Substitutions in a minibinder against a polymerase beta nucleotidyltransferase domain

A leucine on a target loop, contacted through both its side chain and its backbone, was the most distinctive residue of this site. The target was a polymerase beta nucleotidyltransferase domain-containing protein from the TACK group, and the binder was an 89-residue minibinder.

Target sequence: MGGLVELARSACEELVRRLGDRVAAVALFGSVARGEHSERSDFDFLVVVRDFRDRDRRFKIYDALYSVLRRDITLIDVDEDSIFREDLVVTPLLLNIAWDGIVLYDPSGRLTRLFERIRRAVQGRLQRYRTRDGKYGWKPVKGDLGPIEVDTELDT

Starting binder: GQIFEIPFDEDDEEETQVYQLALNISAFQARDEDGDFFILLFVYDEDGEVLVFVALLIGFKKGTVTITVEIDDDGNVTVSYTVVKEDDQ

A model of the two together, with the target as the first chain:
């Protein structure tokens, strides 16, 4: 279903048309971006915003995307200063977004460069696995990053 | 919570370093292909499975990263960090 990604691009275009310079970057992530979607799958968006302090910010973004998609949306909206910063904590969520994500809008190129930096940090060092609740987790490739085994019984 | 200090100086050895911070907490510091530093931190449960993973992308040349790991009674893990940068940023 390549059509869902193209529908997400259309929704992103509408979002940018409505909100203009307040949208700094947009990425699609989750099962649609991975090609693993079902008919019940949400569209998952990361929307990076600039100088957008309206109390109804989240609703305005959601409404713009929904006007095109007419399906459930999982929205992560973040300020550009919180994600494009010198020192950045990359959680498993952000790693999954960077690993799977399709960058739909990125005029400064900063989101694309961030995703590339995250991928370089983990490639060859981490492996992805499916958690018990069906999400994706990360663990080190077999090596010296594992926990120290404690011998609870000493043979003296 | 548990508190760990990891010193960082880009002028030191440019090699991968592994820190065993506690029995169930390890960290890995390295450079990527472009020479940018990062830290990967893992907290493991009793079965050796990853409970929490955090990566920290480093944007300073010299300083100390202090990592705080808190595990509550329900097993929820919170990882936070602070940075003390030195003058030659």
């Amino acid at each position: 279903m390549g059509g869902l990604v193209e529908l997400a691009r259309s929704a992103c275009e509408e979002l940018v048309r409505r909100l203009g310079d307040r949208v700094a970057a947009v990425a699609l992530f989750g099962s649609v971006a991975r090609g693993e979607h079902s008919e019940r799958s949400d569209f998952d968006f990361l929307v990076v915003v600039r100088d957008f302090r309206d109390r109804d910010r989240r609703f305005k973004i959601y409404d713009a995307l929904y006007s095109v998609l007419r399906r459930d949306i999982t929205l992560i909206d973040v300020d550009e200063d919180s994600i494009f910063r010198e020192d950045l904590v990359v959680t498993p969520l952000l790693l999954n977004i960077a690993w799977d994500g399709i960058v739909l809008y990125d005029p400064s190129g900063r989101l694309t460069r961030l995703f590339e930096r995250i991928r370089r940090a983990v490639q060859g060092r981490l492996q992805r696995y499916r958690t018990r609740d069906g999400k994706y987790g990360w663990k080190p490739v077999k090596g010296d990053l594992g926990p120290i085994e404690v011998d609870t019984e000493l043979d003296t | 919570g548990q508190i760990f200090e990891i010193p960082f100086d880009e002028d030191d050895e440019e090699e991968t370093q592994v820190y065993q911070l506690a029995l169930n907490i390890s960290a890995f510091q390295a450079r990527d292909e472009d020479g940018d530093f990062f830290i990967l931190l893992f907290v493991y449960d009793e079965d050796g499975e990853v409970l929490v993973f955090v990566a920290l992308l480093i944007g300073f040349k010299k300083g100390t990263v202090t990592i705080t790991v808190e595990i509550d009674d329900d097993g929820n893990v919170t990882v936070s960090y602070t940075v003390v940068k030195e003058d030659d940023q």

All structures and outcomes here were computed, and none was confirmed by experiment.

At the start, the binder's sheet met that leucine, target Leu145. Binder strand 5 paired with the target strand carrying Leu88 and Val90, and acidic binder residues faced the target helix bearing Arg117 and Arg120. Each variant was made from the working design, meaning the best one so far, and ranked against it.

1. In Y44H+L57W, binder Tyr44 had hydrogen-bonded to the target Leu145 backbone and lain against Gly146 and Pro147, while binder Leu57 had paired with target Leu88 and touched Val90 and Arg117. This combination greatly worsened predicted binding. No reliable complex emerged. Tryptophan may have crowded the strand pairing, but either substitution could have been responsible.

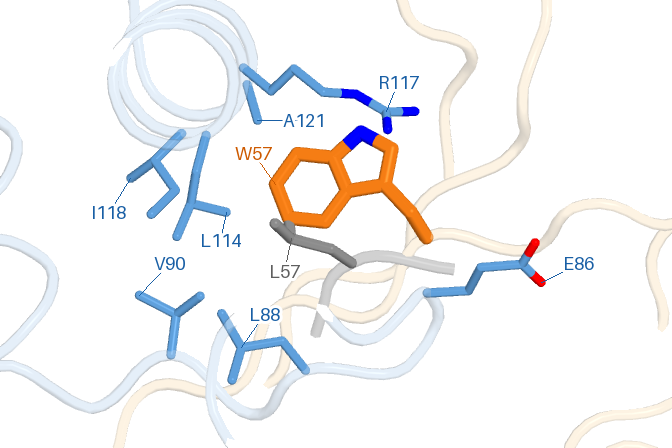
L57W near target Leu88, Val90 and Arg117, with the old side chain gray, the new one orange and target residues blue. The close-ups each come from a single predicted structure, whose polar contacts are dashed; the text counts only contacts that most of the models share.

2. A55I changed a strand 5 alanine that had paired with and rested against target Val90. The variant was predicted to bind more strongly and became the working design. Ile55 kept the backbone bond and also reached target Leu95, suggesting that it filled hydrophobic space a methyl group had left empty.

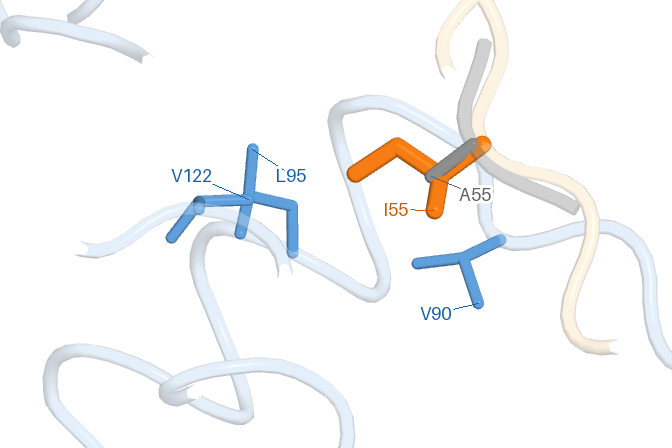
A55I with target Val90, Leu95 and Val122.

3. D34Y+F42I replaced a loop aspartate salt-bridged to target Arg120 and a strand 4 phenylalanine touching target Leu126, Pro140 and Leu145. Computed affinity held, and the pair was not kept. Tyr34 leaned on Arg120, while Ile42 only grazed Pro140 and Leu145. Binder Asp36 switched its salt bridge from target Arg117 to Arg120, so rearranged contacts may have offset the lost packing.

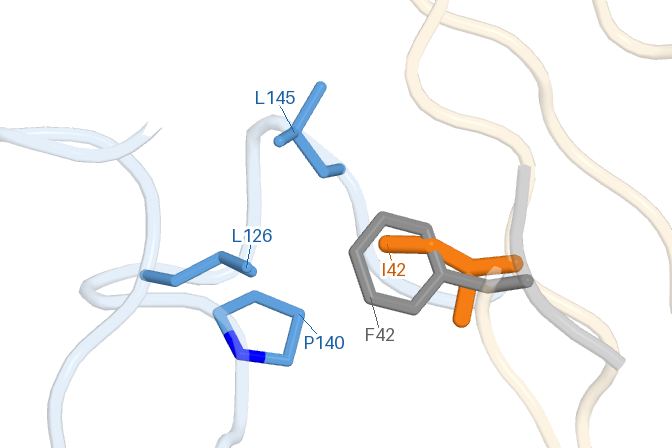
F42I with target Leu126, Pro140 and Leu145.

4. F28D+Y44M altered binder Phe28, on strand 3 against target Arg125 and Leu145, and binder Tyr44, which had held the Leu145 loop. The variant was modelled as the weaker binder. The pose shifted, Asp28 found no lasting partner, and Met44 touched target Pro140. Lost nonpolar packing and the missing tyrosine hydrogen bond were both plausible causes.

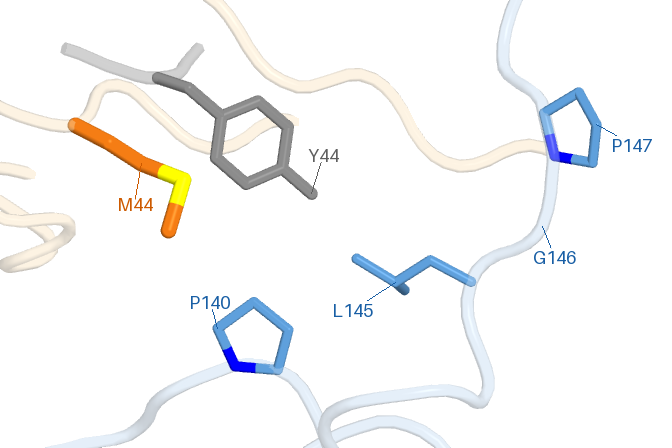
Y44M with target Pro140, Leu145, Gly146 and Pro147.

5. L57Y changed only the strand 5 leucine that had paired with target Leu88 and sat against Val90 and Arg117. Given this substitution, the binder was expected to bind far worse. It could not be placed with confidence. Together with the tryptophan variant, this suggested that a large aromatic fitted poorly between the target's strand and helix.

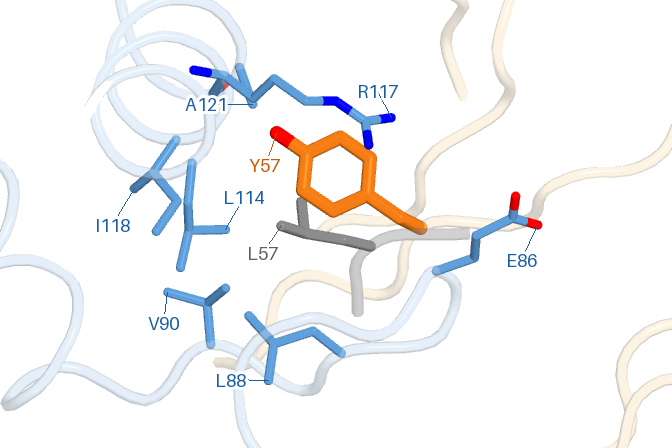
L57Y with target Leu88, Val90, Leu114 and Arg117.

6. Q20Y replaced a strand 2 glutamine lying against target Ile148. Relative to the working design, it was predicted to bind about the same and was set aside. Tyr20 kept that contact and hydrogen-bonded to the target Asp144 backbone, perhaps gaining little because water can satisfy a loop backbone equally well.

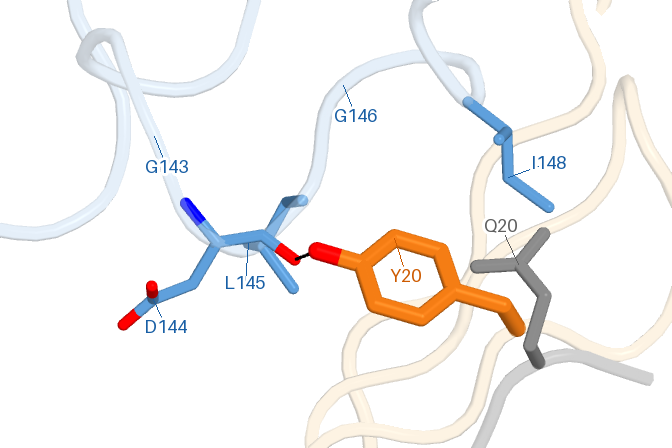
Q20Y with target Asp144, Leu145 and Ile148.

7. Consider F38D, at a strand 4 phenylalanine that had covered target Ala121 and Arg125. It left predicted binding essentially alone and was not retained. Asp38 still touched Ala121 and formed a salt bridge with Arg125. Arginine offers both a nonpolar stem and a charged tip, so one interaction may have replaced the other.

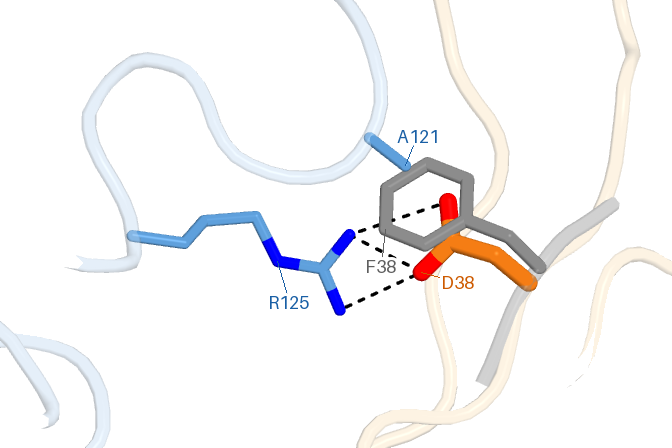
F38D with target Ala121 and Arg125.

8. In V54L+Y81V, binder Val54 on strand 5 had only brushed target Val89 and Val90, while binder Tyr81 on strand 7 had rested on Val89. The variant bound far more strongly in the prediction and became the working design. Leu54 now packed against Val89, while Val81 hardly reached it. Redistributing bulk around that valine may have seated the strands better, though neither substitution was tested alone.

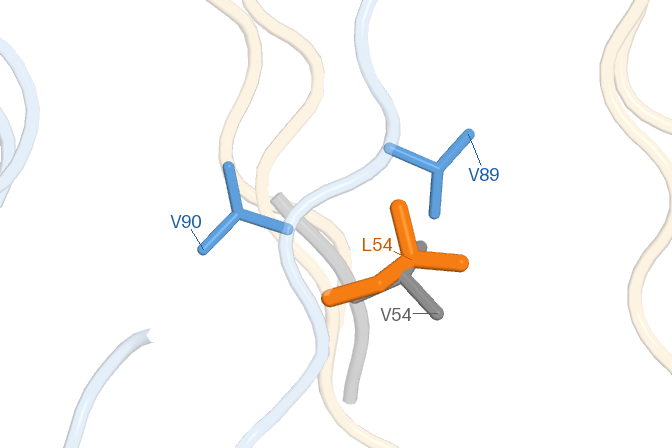
V54L with target Val89 and Val90.

9. I55F+V83N changed binder Ile55, against target Val90 and Leu95, and binder Val83, on strand 7 against target Asp87. Predicted affinity held steady, so the working design stood. Phe55 reached further, to target Ile118, Ala121 and Val122, while Asn83 made no stable contact. The patch apparently had room for a nonpolar ring, although gains and losses may have cancelled.

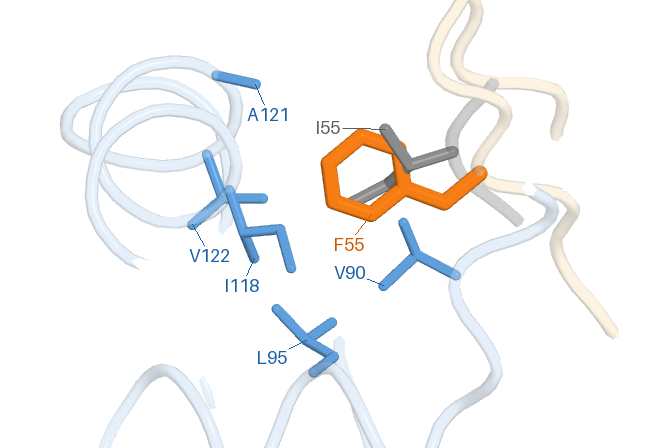
I55F with target Val90, Leu95, Ile118, Ala121 and Val122.

10. A27K+F38V replaced a strand 3 alanine that had skimmed target Leu145 and the phenylalanine over target Ala121 and Arg125. This was computed to be much the weaker binder. Lys27 had no steady partner, Val38 retained only Ala121, and binder Gln20 and Leu23 lost their packing against target Ile148. Since aspartate had been tolerated at 38, losing Arg125 may have mattered more than losing the ring, but the lysine could also have been responsible.

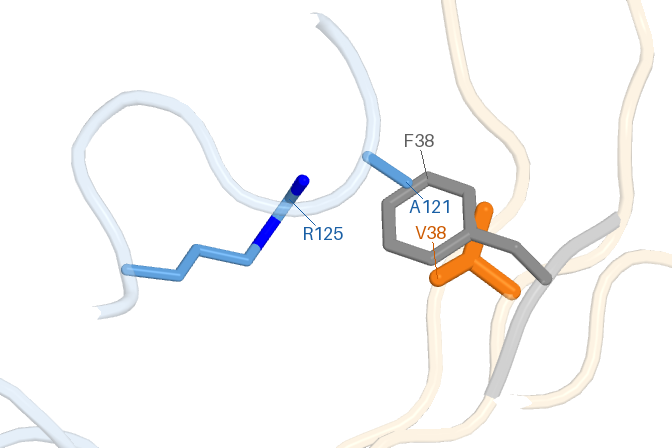
F38V with target Ala121 and Arg125.

11. Y44I+L54T altered the binder tyrosine on the target's Leu145 loop and the binder leucine on target Val89. With both, the binder was expected to bind far worse. It adopted a different pose, with Ile44 disengaged and Thr54 touching target Leu95 and Leu126 and hydrogen-bonding to the Trp138 backbone. Disturbing separate anchors at once probably undermined the earlier arrangement.

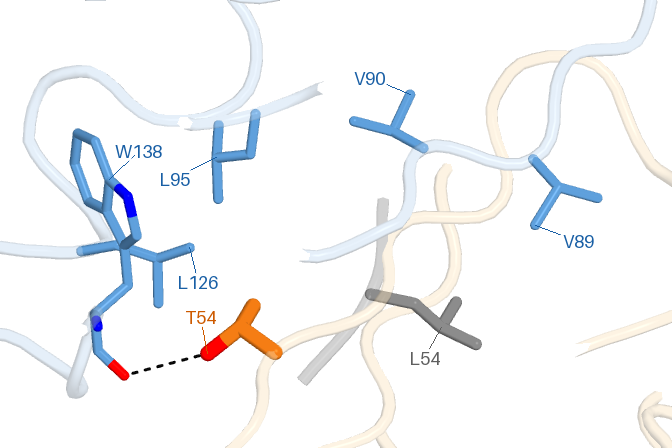
L54T with target Val89, Leu95, Leu126 and Trp138.

12. I55E+L57I changed the strand 5 residues paired with target Val90 and Leu88, whose side chains had covered Val90, Leu95 and Arg117. Relative to the working design, predicted binding was far worse. The pose moved and both residues lost their backbone bonds, leaving Glu55 against target Asp87 and Ile57 scarcely touching Glu86. A charge on the hydrophobic patch was a likely cause, though branching at 57 may have contributed.

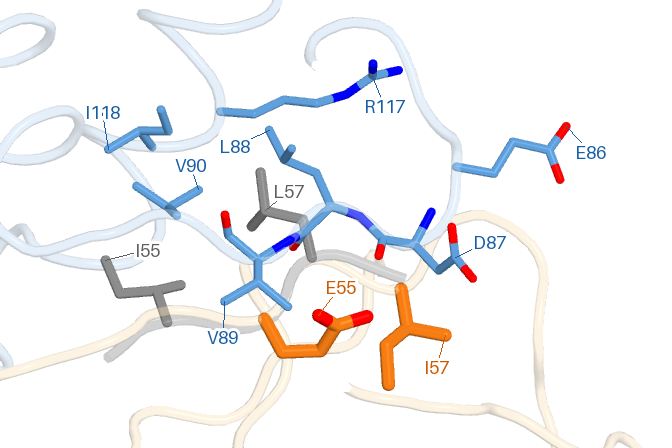
I55E+L57I with target Glu86, Asp87, Leu88, Val90 and Arg117.

13. Consider E33A+I55Y, at a loop glutamate marginally touching target Arg120 and the isoleucine on target Val90 and Leu95. The pair worsened modelled binding. In a shifted pose, Tyr55 lay along target Asp87, Leu88 and Val89, and binder Tyr44 lost its hydrogen bond to target Leu145. Because phenylalanine had fitted at 55, the added hydroxyl was a reasonable suspect, although its effect was not isolated.

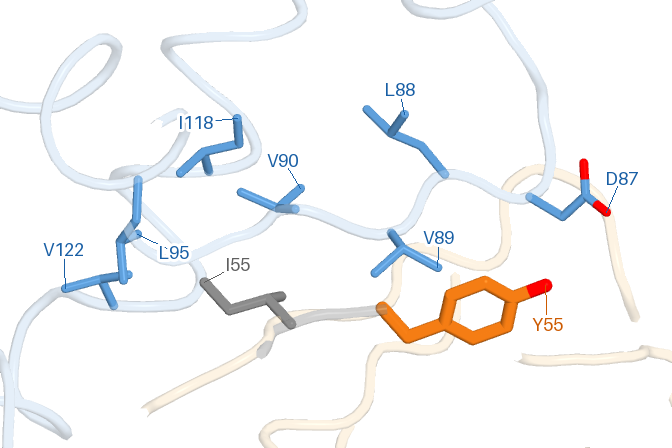
I55Y with target Asp87, Leu88, Val89, Val90 and Leu95.

14. In F28L+L51Q, binder Phe28 had touched target Arg125 and Leu145, while binder Leu51 on strand 5 had made no consistent contact. The variant was predicted to bind more strongly and became the working design. Leu28 kept Leu145, and Gln51 just grazed target Pro92. The pose shifted, with strand 5 now offset by one residue, so that binder Leu54 paired with target Val90 and binder Leu56 with target Leu88. This register may have fitted better, but the contacts did not show which substitution prompted it.

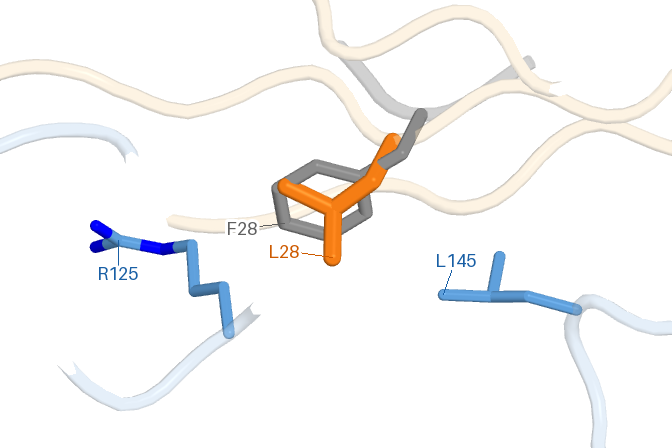
F28L with target Arg125 and Leu145.

15. L28F+L56H changed binder Leu28, on target Leu145, and binder Leu56, which had paired with target Leu88 and packed against it and Val90. As a result, computed affinity decreased. Phe28 regained target Arg125, while His56 kept the backbone bond but leaned on target Arg117 instead. Binder Leu23 also let go of target Ile148. Histidine may have suited the hydrophobic strand poorly, or the restored ring may have disturbed the new pose.

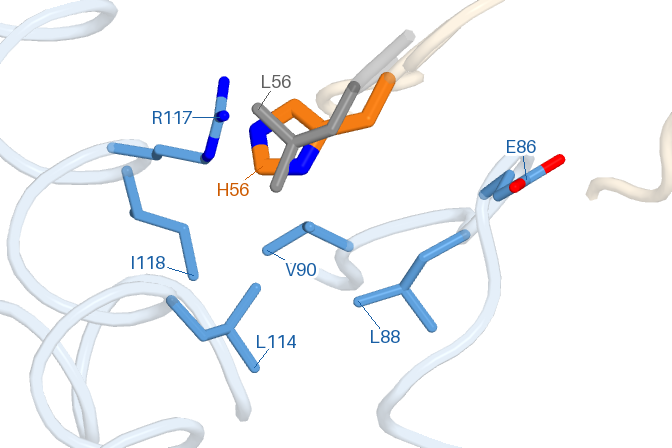
L56H with target Leu88, Val90 and Arg117.

16. L23Y+A30Y replaced a loop leucine that had gripped target Ile148 by backbone bonding and packing, and a strand 3 alanine just within reach of target Arg125. The variant was modelled as neither stronger nor weaker and was not kept. Tyr23 only skimmed target Pro147 and Ile148, whereas Tyr30 lay on target Ala121 and Arg125 and hydrogen-bonded to the Ala121 backbone. One foothold seemed to have been traded for another.

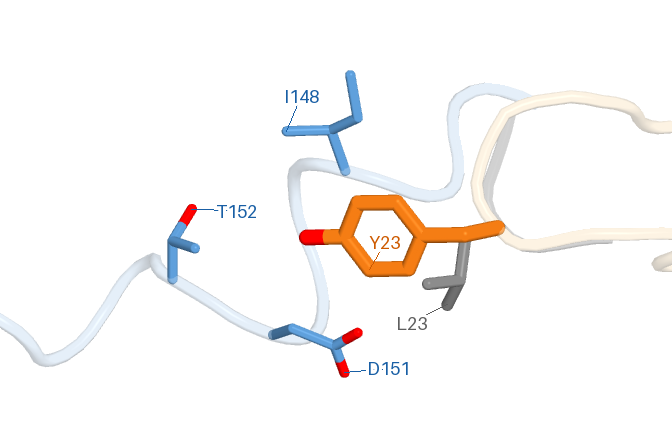
L23Y with target Ile148, Asp151 and Thr152.

17. F60M changed a loop phenylalanine resting on target Glu86 and Asp87. Given methionine, the binder was expected to bind no differently, so phenylalanine stayed. Met60 touched the same residues, suggesting that this edge of the site did not require a ring.

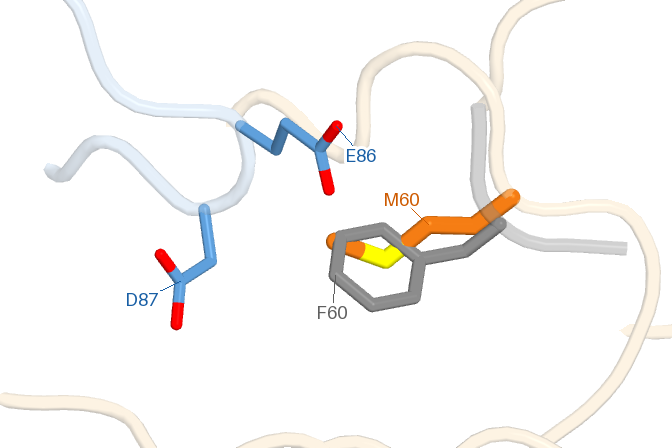
F60M with target Glu86 and Asp87.

18. In L54M+L56I, binder Leu54 had contacted target Val90, Leu95, Ile118 and Ala121, and binder Leu56 had contacted target Leu88 and Val90. Relative to the working design, predicted binding was about the same, and the pair was not adopted. Both backbone bonds survived, Met54 kept the same neighbours, and Ile56 packed only against Val90. These positions apparently tolerated nonpolar side chains of similar size.

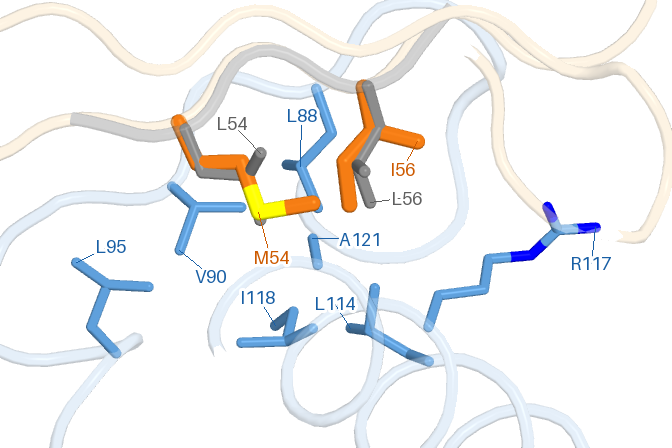
L54M+L56I with target Leu88, Val90, Leu95, Ile118 and Ala121.

The best design overall was variant 14, which carried F28L+L51Q+V54L+A55I+Y81V. It was predicted to bind far better than the start, with a confidently modelled interface.

Final binder: GQIFEIPFDEDDEEETQVYQLALNISALQARDEDGDFFILLFVYDEDGEVQVFLILLIGFKKGTVTITVEIDDDGNVTVSVTVVKEDDQ

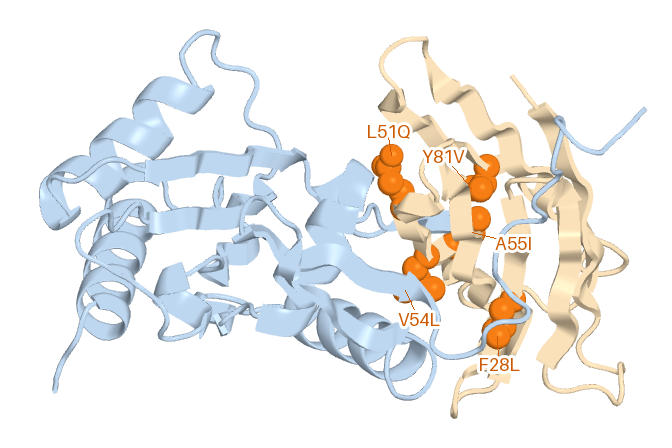
The whole final complex, with the target pale blue, the binder pale orange and side chains that differ from the start as orange spheres.

Taken together, the predictions favored a binder strand paired with the backbone of target Glu86, Leu88 and Val90, presenting nonpolar side chains to the neighbouring surface. In the final register, binder Ile58, Leu56 and Leu54 did this, with Leu54 occupying the patch of target Val90, Leu95, Ile118 and Ala121. Binder Val52 and Phe53 extended the packing, and valines at 79, 81 and 83 covered target Asp87 and Val89. Because the strand could slide, these preferences are best read as belonging to places on the target.

Around target Leu145, the favored design used hydrophobic binder Val18, Leu28 and Phe42, with Ser26 and Tyr44 hydrogen-bonding to the target backbone. Every variant lacking Tyr44 ranked lower, though each carried another substitution too. Acidic binder residues at 32, 33 and 36 met target Arg117 and Arg120, and either phenylalanine or aspartate at binder position 38 could engage target Arg125. Binder positions 20 and 60 tolerated the alternatives tried.

The clearest thing to avoid, by these predictions, was a large aromatic opposite target Leu88. With less certainty, because the substitutions came in pairs, they also argued against charged or polar side chains where the binder's strand met target Leu88, Val89 and Val90.